Designing a Minibinder for a PilZ Domain-Containing Protein

A binder at this site must cover exposed aromatic and aliphatic side chains on a set of β-strands, while accommodating the charged groups and flexible loops around them. Burying nonpolar surface is generally favorable, but a polar group that loses its water needs a new partner. The target is a PilZ domain-containing protein from unclassified Candidatus Omnitrophota, and the binder is a 79-residue minibinder with three helices. All structures and effects on binding described here are a model's estimates, and none has been measured.

Target sequence: MWAGIDRRKFPRVNYKCLIYIKTKDSAKTISTDTENIGVGGICVILDEDLGLFRGVNVELSVGEGENSSIKCSGTVVWVVKKRPVRERTAMRYDTGIEFVDIAPEGKEIISEIVENQLKQTDL

Starting binder sequence: NRRKERVKEIARRINEEVSEGGLGNISSDFNWFIYYLFKIAMEGNFEKAEELMDEYYDEASEDEKKFMDRMMELFRELQ

Folding the sequences together gives this model.
């Protein structure tokens, strides 16, 4: 079920966690922080256009400890080029990735993160 | 399926227009919303897509409204 339109039911939060993104046709792994996260997917800002509707593999490093990671497939579902904040910096691509085949355990971890983050930001 | 591919082409156009058009900052919530509309359109349910746009329209920024109007034009061309 798509989560974005019904934010009251499937909220998304501004949350930075380390994410590794790998496309199937490249040896390159992109490492960055998420801009926001929800059970349906994540938003990141990249310095390249991964390509709309392209398949990727993602690994999210979430929570404390050495074993808190979520691995799944994903699909690039939107890409918006953003003007650089400063002159001569790399072009920025605001990128949405929808999770594909995320395990129930991964969804539960993300749900807990979202719930806890909302408590902290909803003062 | 031909409808899916035509909707994907619209999605590429809209993403390109958002990137190029100088329509201001578009929130990530809006980007997720228009993706959902594309999913619904790929299923052929343009009535549902229009209904959802109507529900969101009052909350949308002026720039977001321009994109929503543009999307309706492009969806109409498919029908």
């Amino acid at each position: 079920m798509w989560a974005g339109i019904d934010r009251r039911k499937f909220p998304r939060v501004n949350y930075k966690c380390l994410i590794y993104i790998k496309t199937k046709d490249s040896a390159k792994t992109i490492s960055t922080d998420t801009e926001n996260i929800g059970v349906g997917g994540i938003c990141v800002i990249l310095d390249e256009d991964l390509g709309l509707f392209r398949g990727v593999n993602v690994e999210l490093s979430v929570g404390e400890g050495e074993n808190s990671s979520i691995k799944c497939s994903g699909t690039v579902v939107w890409v918006v080029k953003k003007r650089p904040v400063r002159e001569r910096t790399a072009m920025r691509y605001d990128t949405g990735i929808e999770f594909v085949d995320i395990a129930p355990e991964g969804k539960e971890i993300i749900s807990e993160i979202v719930e806890n983050q909302l408590k902290q930001t909803d003062l | 399926n031909r409808r899916k591919e035509r909707v994907k082409e619209i999605a590429r156009r809209i993403n390109e227009e958002v990137s190029e058009g100088g329509l201001g900052n578009i929130s990530s919530d809006f980007n997720w919303f228009i993706y959902y509309l594309f999913k619904i359109a790929m299923e052929g349910n343009f009535e549902k897509a229009e209904e959802l746009m109507d529900e969101y329209y009052d909350e949308a920024s002026e720039d977001e409204k321009k994109f929503m109007d543009r999307m309706m034009e492009l969806f109409r061309e498919l029908q």

The starting binder lays helix 1 against the target's Leu52, Phe53 and the strand from Trp78 to Lys81. Helix 2 crosses the target's Trp78 and reaches Glu98 and the N-terminal loop, which helix 3 also touches. Each design edits the running best, which is initially the starting binder.

1. The first edit is K8R, in helix 1, where the binder's Lys8 rests against the target's Phe53. Against the running best, K8R is predicted to leave binding about unchanged. Arginine makes the same contact, probably because either residue can lay a long aliphatic stem on the ring. Small rearrangements elsewhere bring no net benefit, and Lys8 stays.

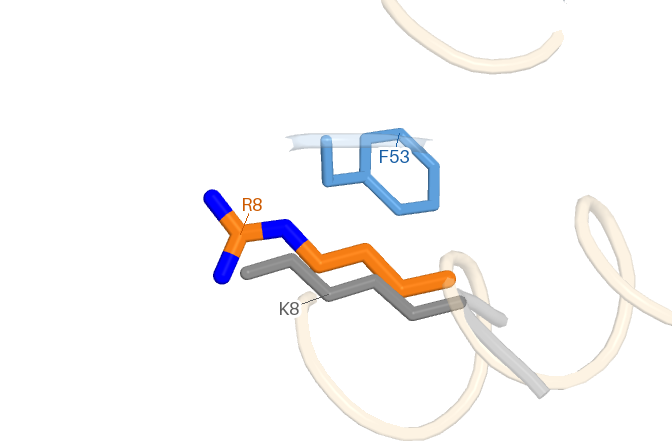
The K8R edit beside the target's Phe53, with the old side chain in gray, the new one in orange and target residues in blue. Throughout, dashed lines are the polar contacts of just the one model drawn; the discussion ignores those that don't recur across predictions.

2. Farther along helix 1, N15F replaces an asparagine that touches the target's Trp78 and hydrogen-bonds to the backbone of Val79. For the N15F variant, the predicted strength of binding grows. Phenylalanine gives up the hydrogen bond but keeps the Trp78 contact, and the binder's Tyr56 and Ala60 gain contacts with the target's Ile5 and Trp2, respectively. A broad nonpolar ring plausibly suits this hydrophobic patch better than a small amide does. N15F is carried forward.

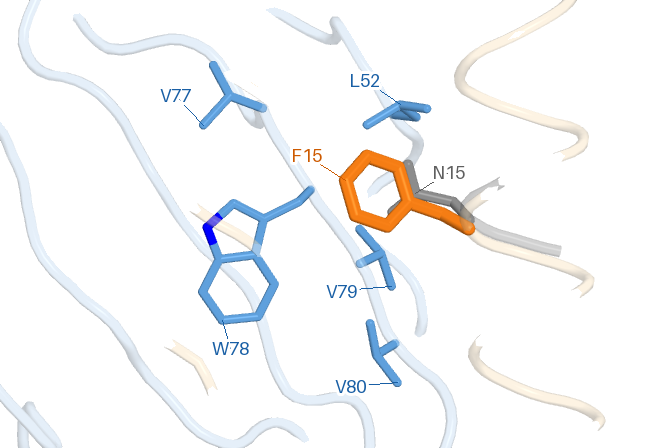
The N15F edit with the target's Leu52, Val77, Trp78, Val79 and Val80.

3. Y56H changes a helix 3 tyrosine that lies against the target's Trp2 and Ile5. Modelling Y56H suggests essentially unchanged binding to the target. The smaller histidine keeps Ile5 but no longer reaches Trp2, so that contact appears to contribute little. The running best retains Tyr56.

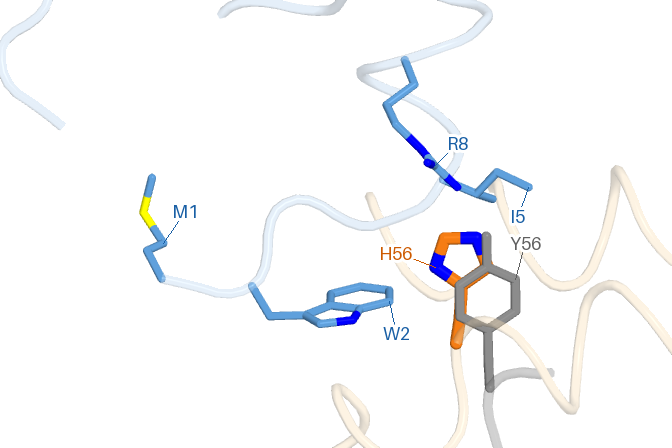
The Y56H edit with the target's Met1, Trp2, Ile5 and Arg8.

4. The next design is S19L+F30W. The binder's Ser19, in helix 1, touches the target's Lys81 and hydrogen-bonds to its backbone, while Phe30, in helix 2, touches the target's Trp2. With S19L+F30W installed, the binder is expected to prove far inferior. Leu19 contacts the target's Val80 and Lys81 but cannot make the side-chain hydrogen bond, and Trp30 finds no steady partner. A backbone hydrogen bond gained between the binder's Gly24 and the target's Lys82 evidently does not compensate. Either edit could be responsible, and both are dropped.

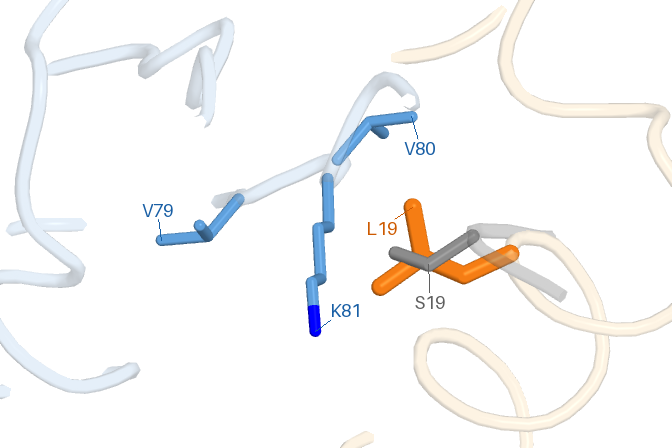
The S19L edit with the target's Val79, Val80 and Lys81.

5. In I26Q+F33M, the binder's loop residue Ile26 only grazes the target's Lys82, whereas Phe33, in helix 2, meets the target's Trp2 and Ile5. Our model suggests that the pair has little effect on recognition of the target. Gln26 remains just as peripheral, and Met33 holds Trp2 while losing Ile5. Methionine's flexible nonpolar chain may be an adequate substitute for the ring. Neither edit is kept.

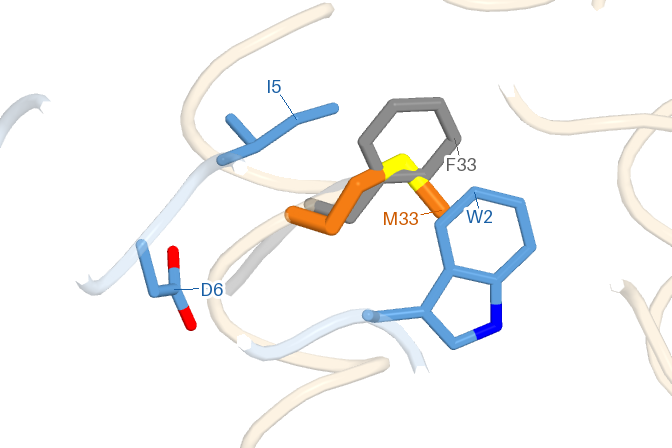
The F33M edit with the target's Trp2, Ile5 and Asp6.

6. I14V+S19N+S28E+Y35H spans helices 1 and 2. The binder's Ile14 has no steady target contact, Ser19 bonds to the backbone of the target's Lys81, Ser28 touches Trp78, and Tyr35 lies against Val77 and Glu98, hydrogen-bonding to the latter. Against the running best, this combination is predicted to make a better binder. Asn19 now hydrogen-bonds to the backbone of both Val79 and Lys81 on the target, as suits an amide that can both donate and accept. Glu28 forms a salt bridge with the target's Arg12, hydrogen-bonds to Asn36, and lies against Cys43 and Trp78. His35 preserves the tyrosine's contacts, Val14 still makes none, and the binder's Met42 now meets the target's Phe53. The new polar pairings are a likely source of the gain, although no edit is tested alone. All four are carried forward.

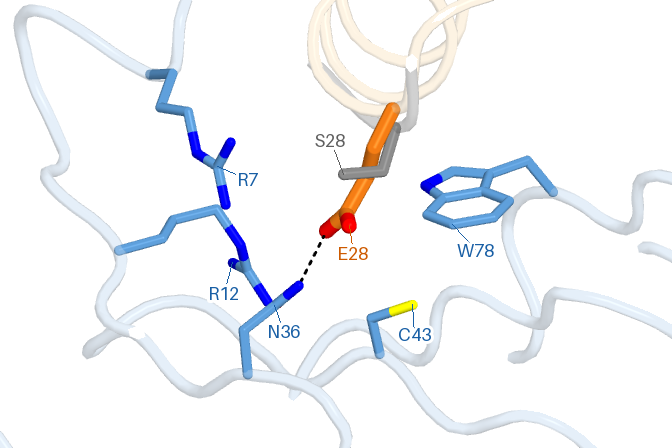
The S28E edit with the target's Arg7, Arg12, Asn36, Cys43 and Trp78.

7. F15H+H35L+Y56E+E59T alters all three helices. The binder's Phe15 now touches the target's Leu52, Trp78 and Val80, and His35 meets Val77 and bonds to Glu98. In helix 3, Tyr56 contacts the target's Trp2, which Glu59 only brushes. For this variant, the computed strength of binding shrinks. His15 touches Leu52 and Val79 but loses Trp78 and Val80, and Leu35 keeps only Val77. Glu56 still meets Trp2, while Thr59 has no steady contact. Poorer coverage of Trp78 and the missing bond to Glu98 may both matter. The running best stands.

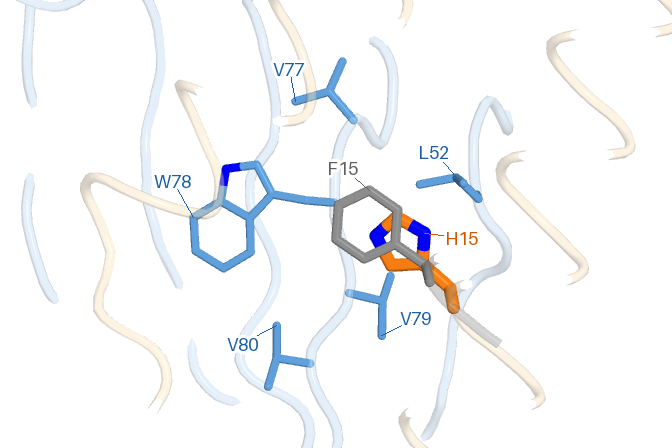
The F15H edit with the target's Leu52, Val77, Trp78, Val79 and Val80.

8. W32F acts in the middle of helix 2, where the binder's Trp32 sits among the target's Arg12, Val77, Trp78 and Gly96. Modelling W32F suggests much poorer binding to the target. Phenylalanine keeps Arg12 and Trp78, but trades Val77 and Gly96 for Asp6 and Cys43. The binder's Glu28 also loses contact with Cys43 and Trp78, although its Asp29 gains a salt bridge to the target's Arg12. Glycine leaves a hollow on a strand's surface, and the large indole probably fills this one as a single ring cannot. Trp32 stays.

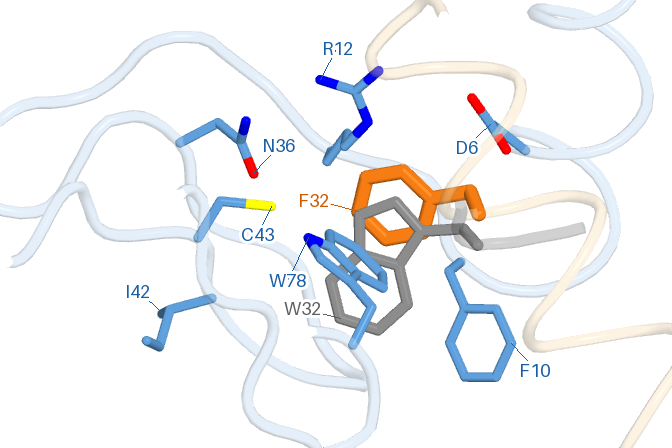
The W32F edit with the target's Asp6, Phe10, Arg12, Asn36, Ile42, Cys43 and Trp78.

9. In A11L+E28F+D29N+E55D, the binder's Ala11, in helix 1, touches the target's Phe53, and Glu55, in helix 3, has no steady contact. In helix 2, Glu28 pairs with the target's Arg12 and Asn36, and Asp29 with Arg7. With these edits installed, the binder is predicted to prove markedly inferior. Phe28 lies against the target's Glu35, Cys43, Ile45 and Asp94, and Asn29 merely skims Trp2, so both salt bridges disappear. Leu11 adds the target's Leu52, the binder's Met42 loses Phe53, and Asp55 remains out of contact. Removing the acids that face the target's arginines is a plausible cause, though the edits cannot be separated. None is kept.

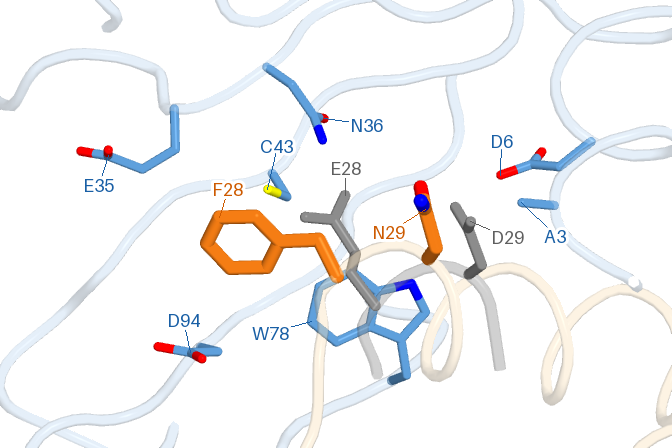
The E28F and D29N edits with the target's Ala3, Asp6, Glu35, Asn36, Cys43, Trp78 and Asp94.

10. W32D puts an acid in place of the binder's tryptophan that contacts the target's Arg12, Val77, Trp78 and Gly96. Our model suggests that W32D severely hinders recognition of the target. Asp32 makes salt bridges with the target's Arg7 and Arg12 and still touches Trp78, but leaves Val77 and Gly96. The binder's Glu28 meanwhile loses its own salt bridge and its contacts with Cys43 and Trp78. Together with W32F, this implies that the position needs the indole's size and shape, which ion pairs do not replace. The edit is discarded.

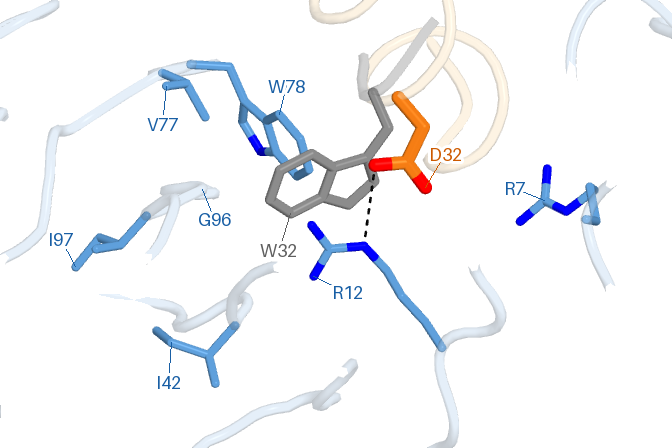
The W32D edit with the target's Arg7, Arg12, Ile42, Val77, Trp78, Gly96 and Ile97.

11. N19D+E28T changes the binder's Asn19, which bonds to the target's backbone at Val79 and Lys81, and Glu28, which pairs with the target's Arg12 and Asn36. Against the running best, N19D+E28T is predicted to give a poorer binder. Asp19 keeps only Lys81, Thr28 touches Cys43 and Trp78 without either polar partner, and the binder shifts on the target. Aspartate lacks the amide's hydrogen-bond donor, and threonine is short and uncharged, so either loss could contribute. Asn19 and Glu28 remain.

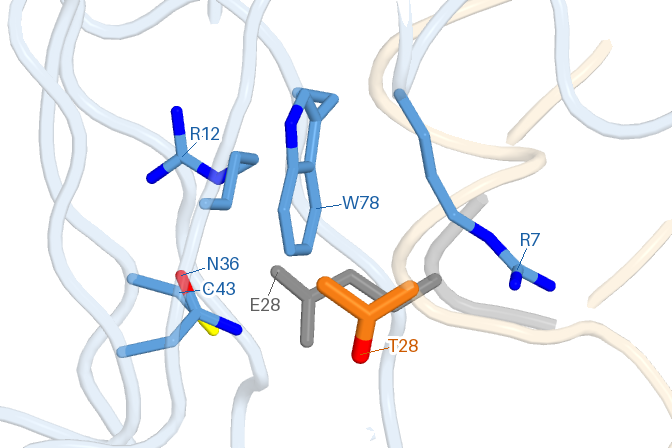
The E28T edit with the target's Arg7, Arg12, Asn36, Cys43 and Trp78.

12. Both edits of N31L+F33W fall in helix 2, where the binder's Asn31 touches the target's Trp78, and Phe33 now touches Trp2 and Gly4. For the N31L+F33W variant, the modelled strength of binding grows. Leu31 spans the target's Trp78 and Val80, and Trp33 lies against Trp2 and Ile5. Leucine probably suits its nonpolar neighbors better than an amide does, and the larger ring may cover more of the N-terminal loop. Their shares of the gain are unknown, and both are carried forward.

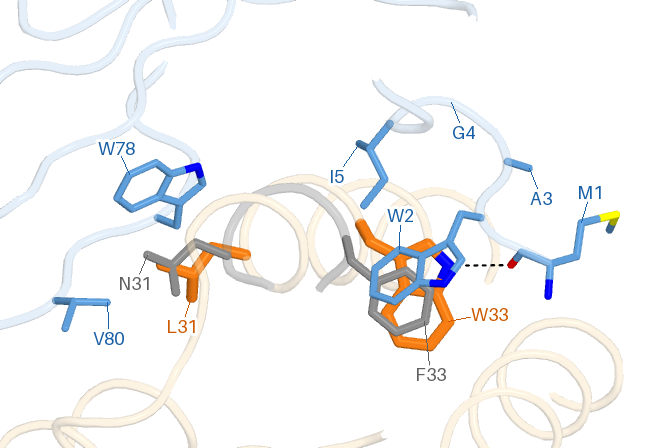
The F33W and N31L edits with the target's Met1, Trp2, Ala3, Gly4, Ile5, Trp78 and Val80.

13. In K8L+A11S+E55L+Y56L, the binder's Lys8 and Ala11 both touch the target's Phe53, Glu55 has no steady partner, and Tyr56 touches the target's Trp2. Modelling this set suggests poorer binding to the target. Leu8 and Ser11 still meet Phe53, Leu55 makes no steady contact, and Leu56 moves to Ile5. The binder's Trp33 and Tyr36 gain contacts with the target's Phe10 and Lys9, respectively, while its Met42 loses Phe53 and its Asp29 fits less closely against Arg7. These mixed changes point to no single cause, and the set is dropped.

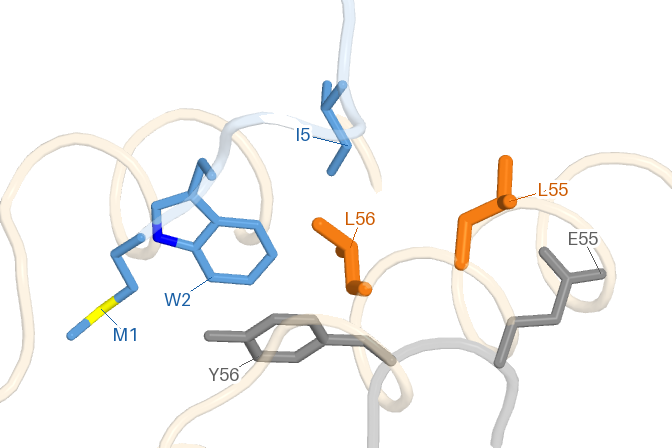
The Y56L and E55L edits with the target's Met1, Trp2 and Ile5.

14. F15V+K48L replaces the binder's Phe15, which bridges the target's Leu52 and Trp78, and Lys48, a helix 3 residue without steady target contact. With F15V+K48L installed, the binder is expected to prove inferior. Val15 reaches only Leu52, and Leu48 stays out of contact. The likelier cause is that valine, though nonpolar, is too short to reach Trp78, but an indirect effect of K48L is not excluded. The running best is unchanged.

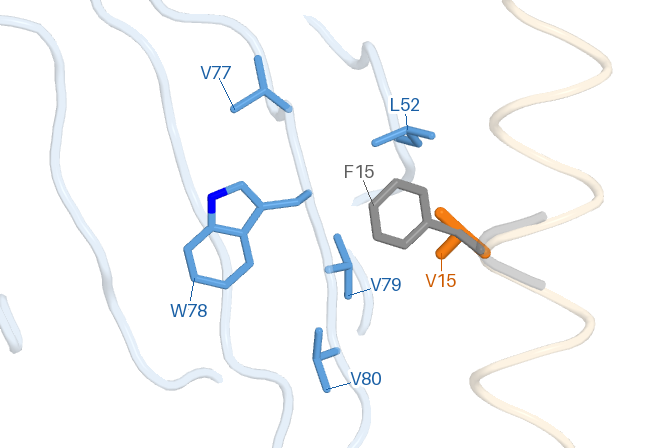
The F15V edit with the target's Leu52, Val77, Trp78, Val79 and Val80.

15. In R12I+N25G, the binder's own Arg12, in helix 1, lies against the target's Leu52 and Phe53, while its loop residue Asn25 has no steady partner. Our model suggests that the pair scarcely affects recognition of the target. Ile12 makes the same contacts as arginine, and Gly25 makes none. Position 12 seems to contribute through its hydrocarbon portion, with little need for charge. Neither edit is retained.

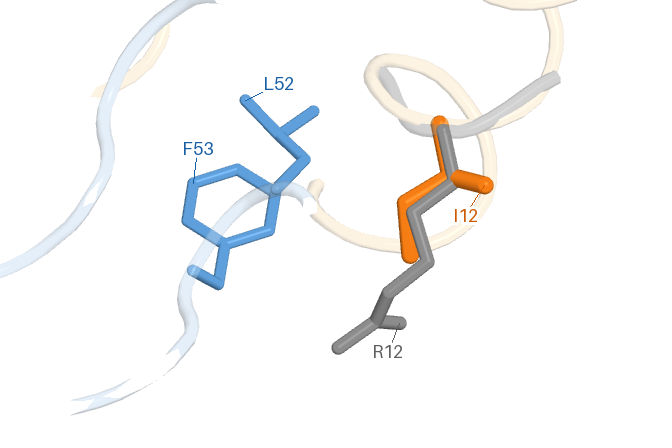
The R12I edit with the target's Leu52 and Phe53.

16. A11L+K39R changes the binder's Ala11, which touches the target's Phe53, and Lys39, in helix 2, which forms a salt bridge with the target's Glu98. Against the running best, A11L+K39R is predicted to yield a poorer binder. Both contacts survive, but the binder's Phe38 now meets Phe53 and its Met42 no longer does. Leucine may crowd this spot, although Met42 also loses Phe53 in the design with the small Ser11, and K39R is not tested alone. Both edits are dropped.

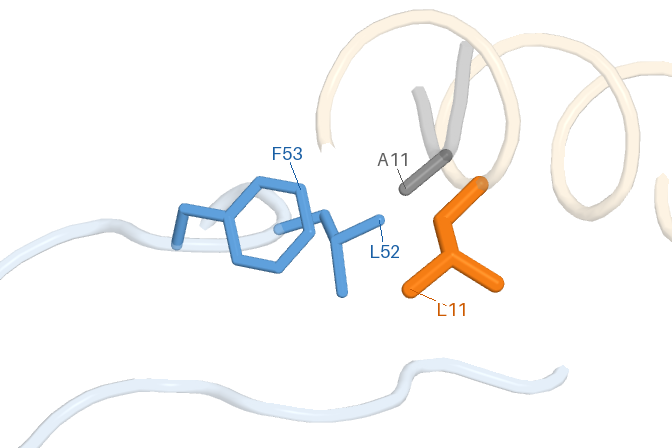
The A11L edit with the target's Leu52 and Phe53.

The best design overall is design 12, which carries I14V+N15F+S19N+S28E+N31L+F33W+Y35H. It is predicted to bind far better than the starting binder, and its interface is modelled with confidence.

Final binder sequence: NRRKERVKEIARRVFEEVNEGGLGNISEDFLWWIHYLFKIAMEGNFEKAEELMDEYYDEASEDEKKFMDRMMELFRELQ

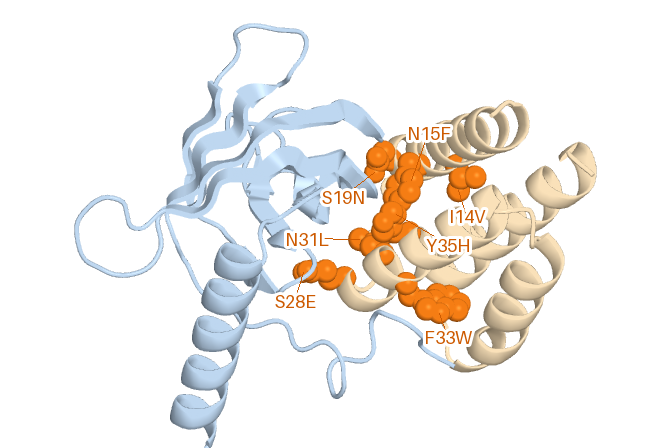
The whole final complex, with the target in pale blue, the binder in pale orange and the side chains that differ from the start as orange spheres.

The predictions favor a nonpolar core around the target's Trp78. The clearest evidence, from single edits, supports tryptophan at binder position 32, reaching the target's Val77 and Gly96, and phenylalanine at position 15, spanning Leu52 and Trp78. Leucine at 31 and tryptophan at 33 are favored as a pair, extending coverage to the target's Val80 and N-terminal loop.

Around that core, grouped edits favor matched polar partners. The binder's Asn19 serves the target's backbone at Val79 and Lys81, Glu28 serves Arg12 and Asn36, Asp29 serves Arg7, and His35 and Lys39 serve Glu98. Binder positions 8, 12 and 56 tolerate some substitution, whereas every design that replaces Ala11 fares worse, always in company with other edits. The predictions argue against shrinking the aromatic side chains at 15 and 32, and against trading the polar pairings for extra nonpolar bulk.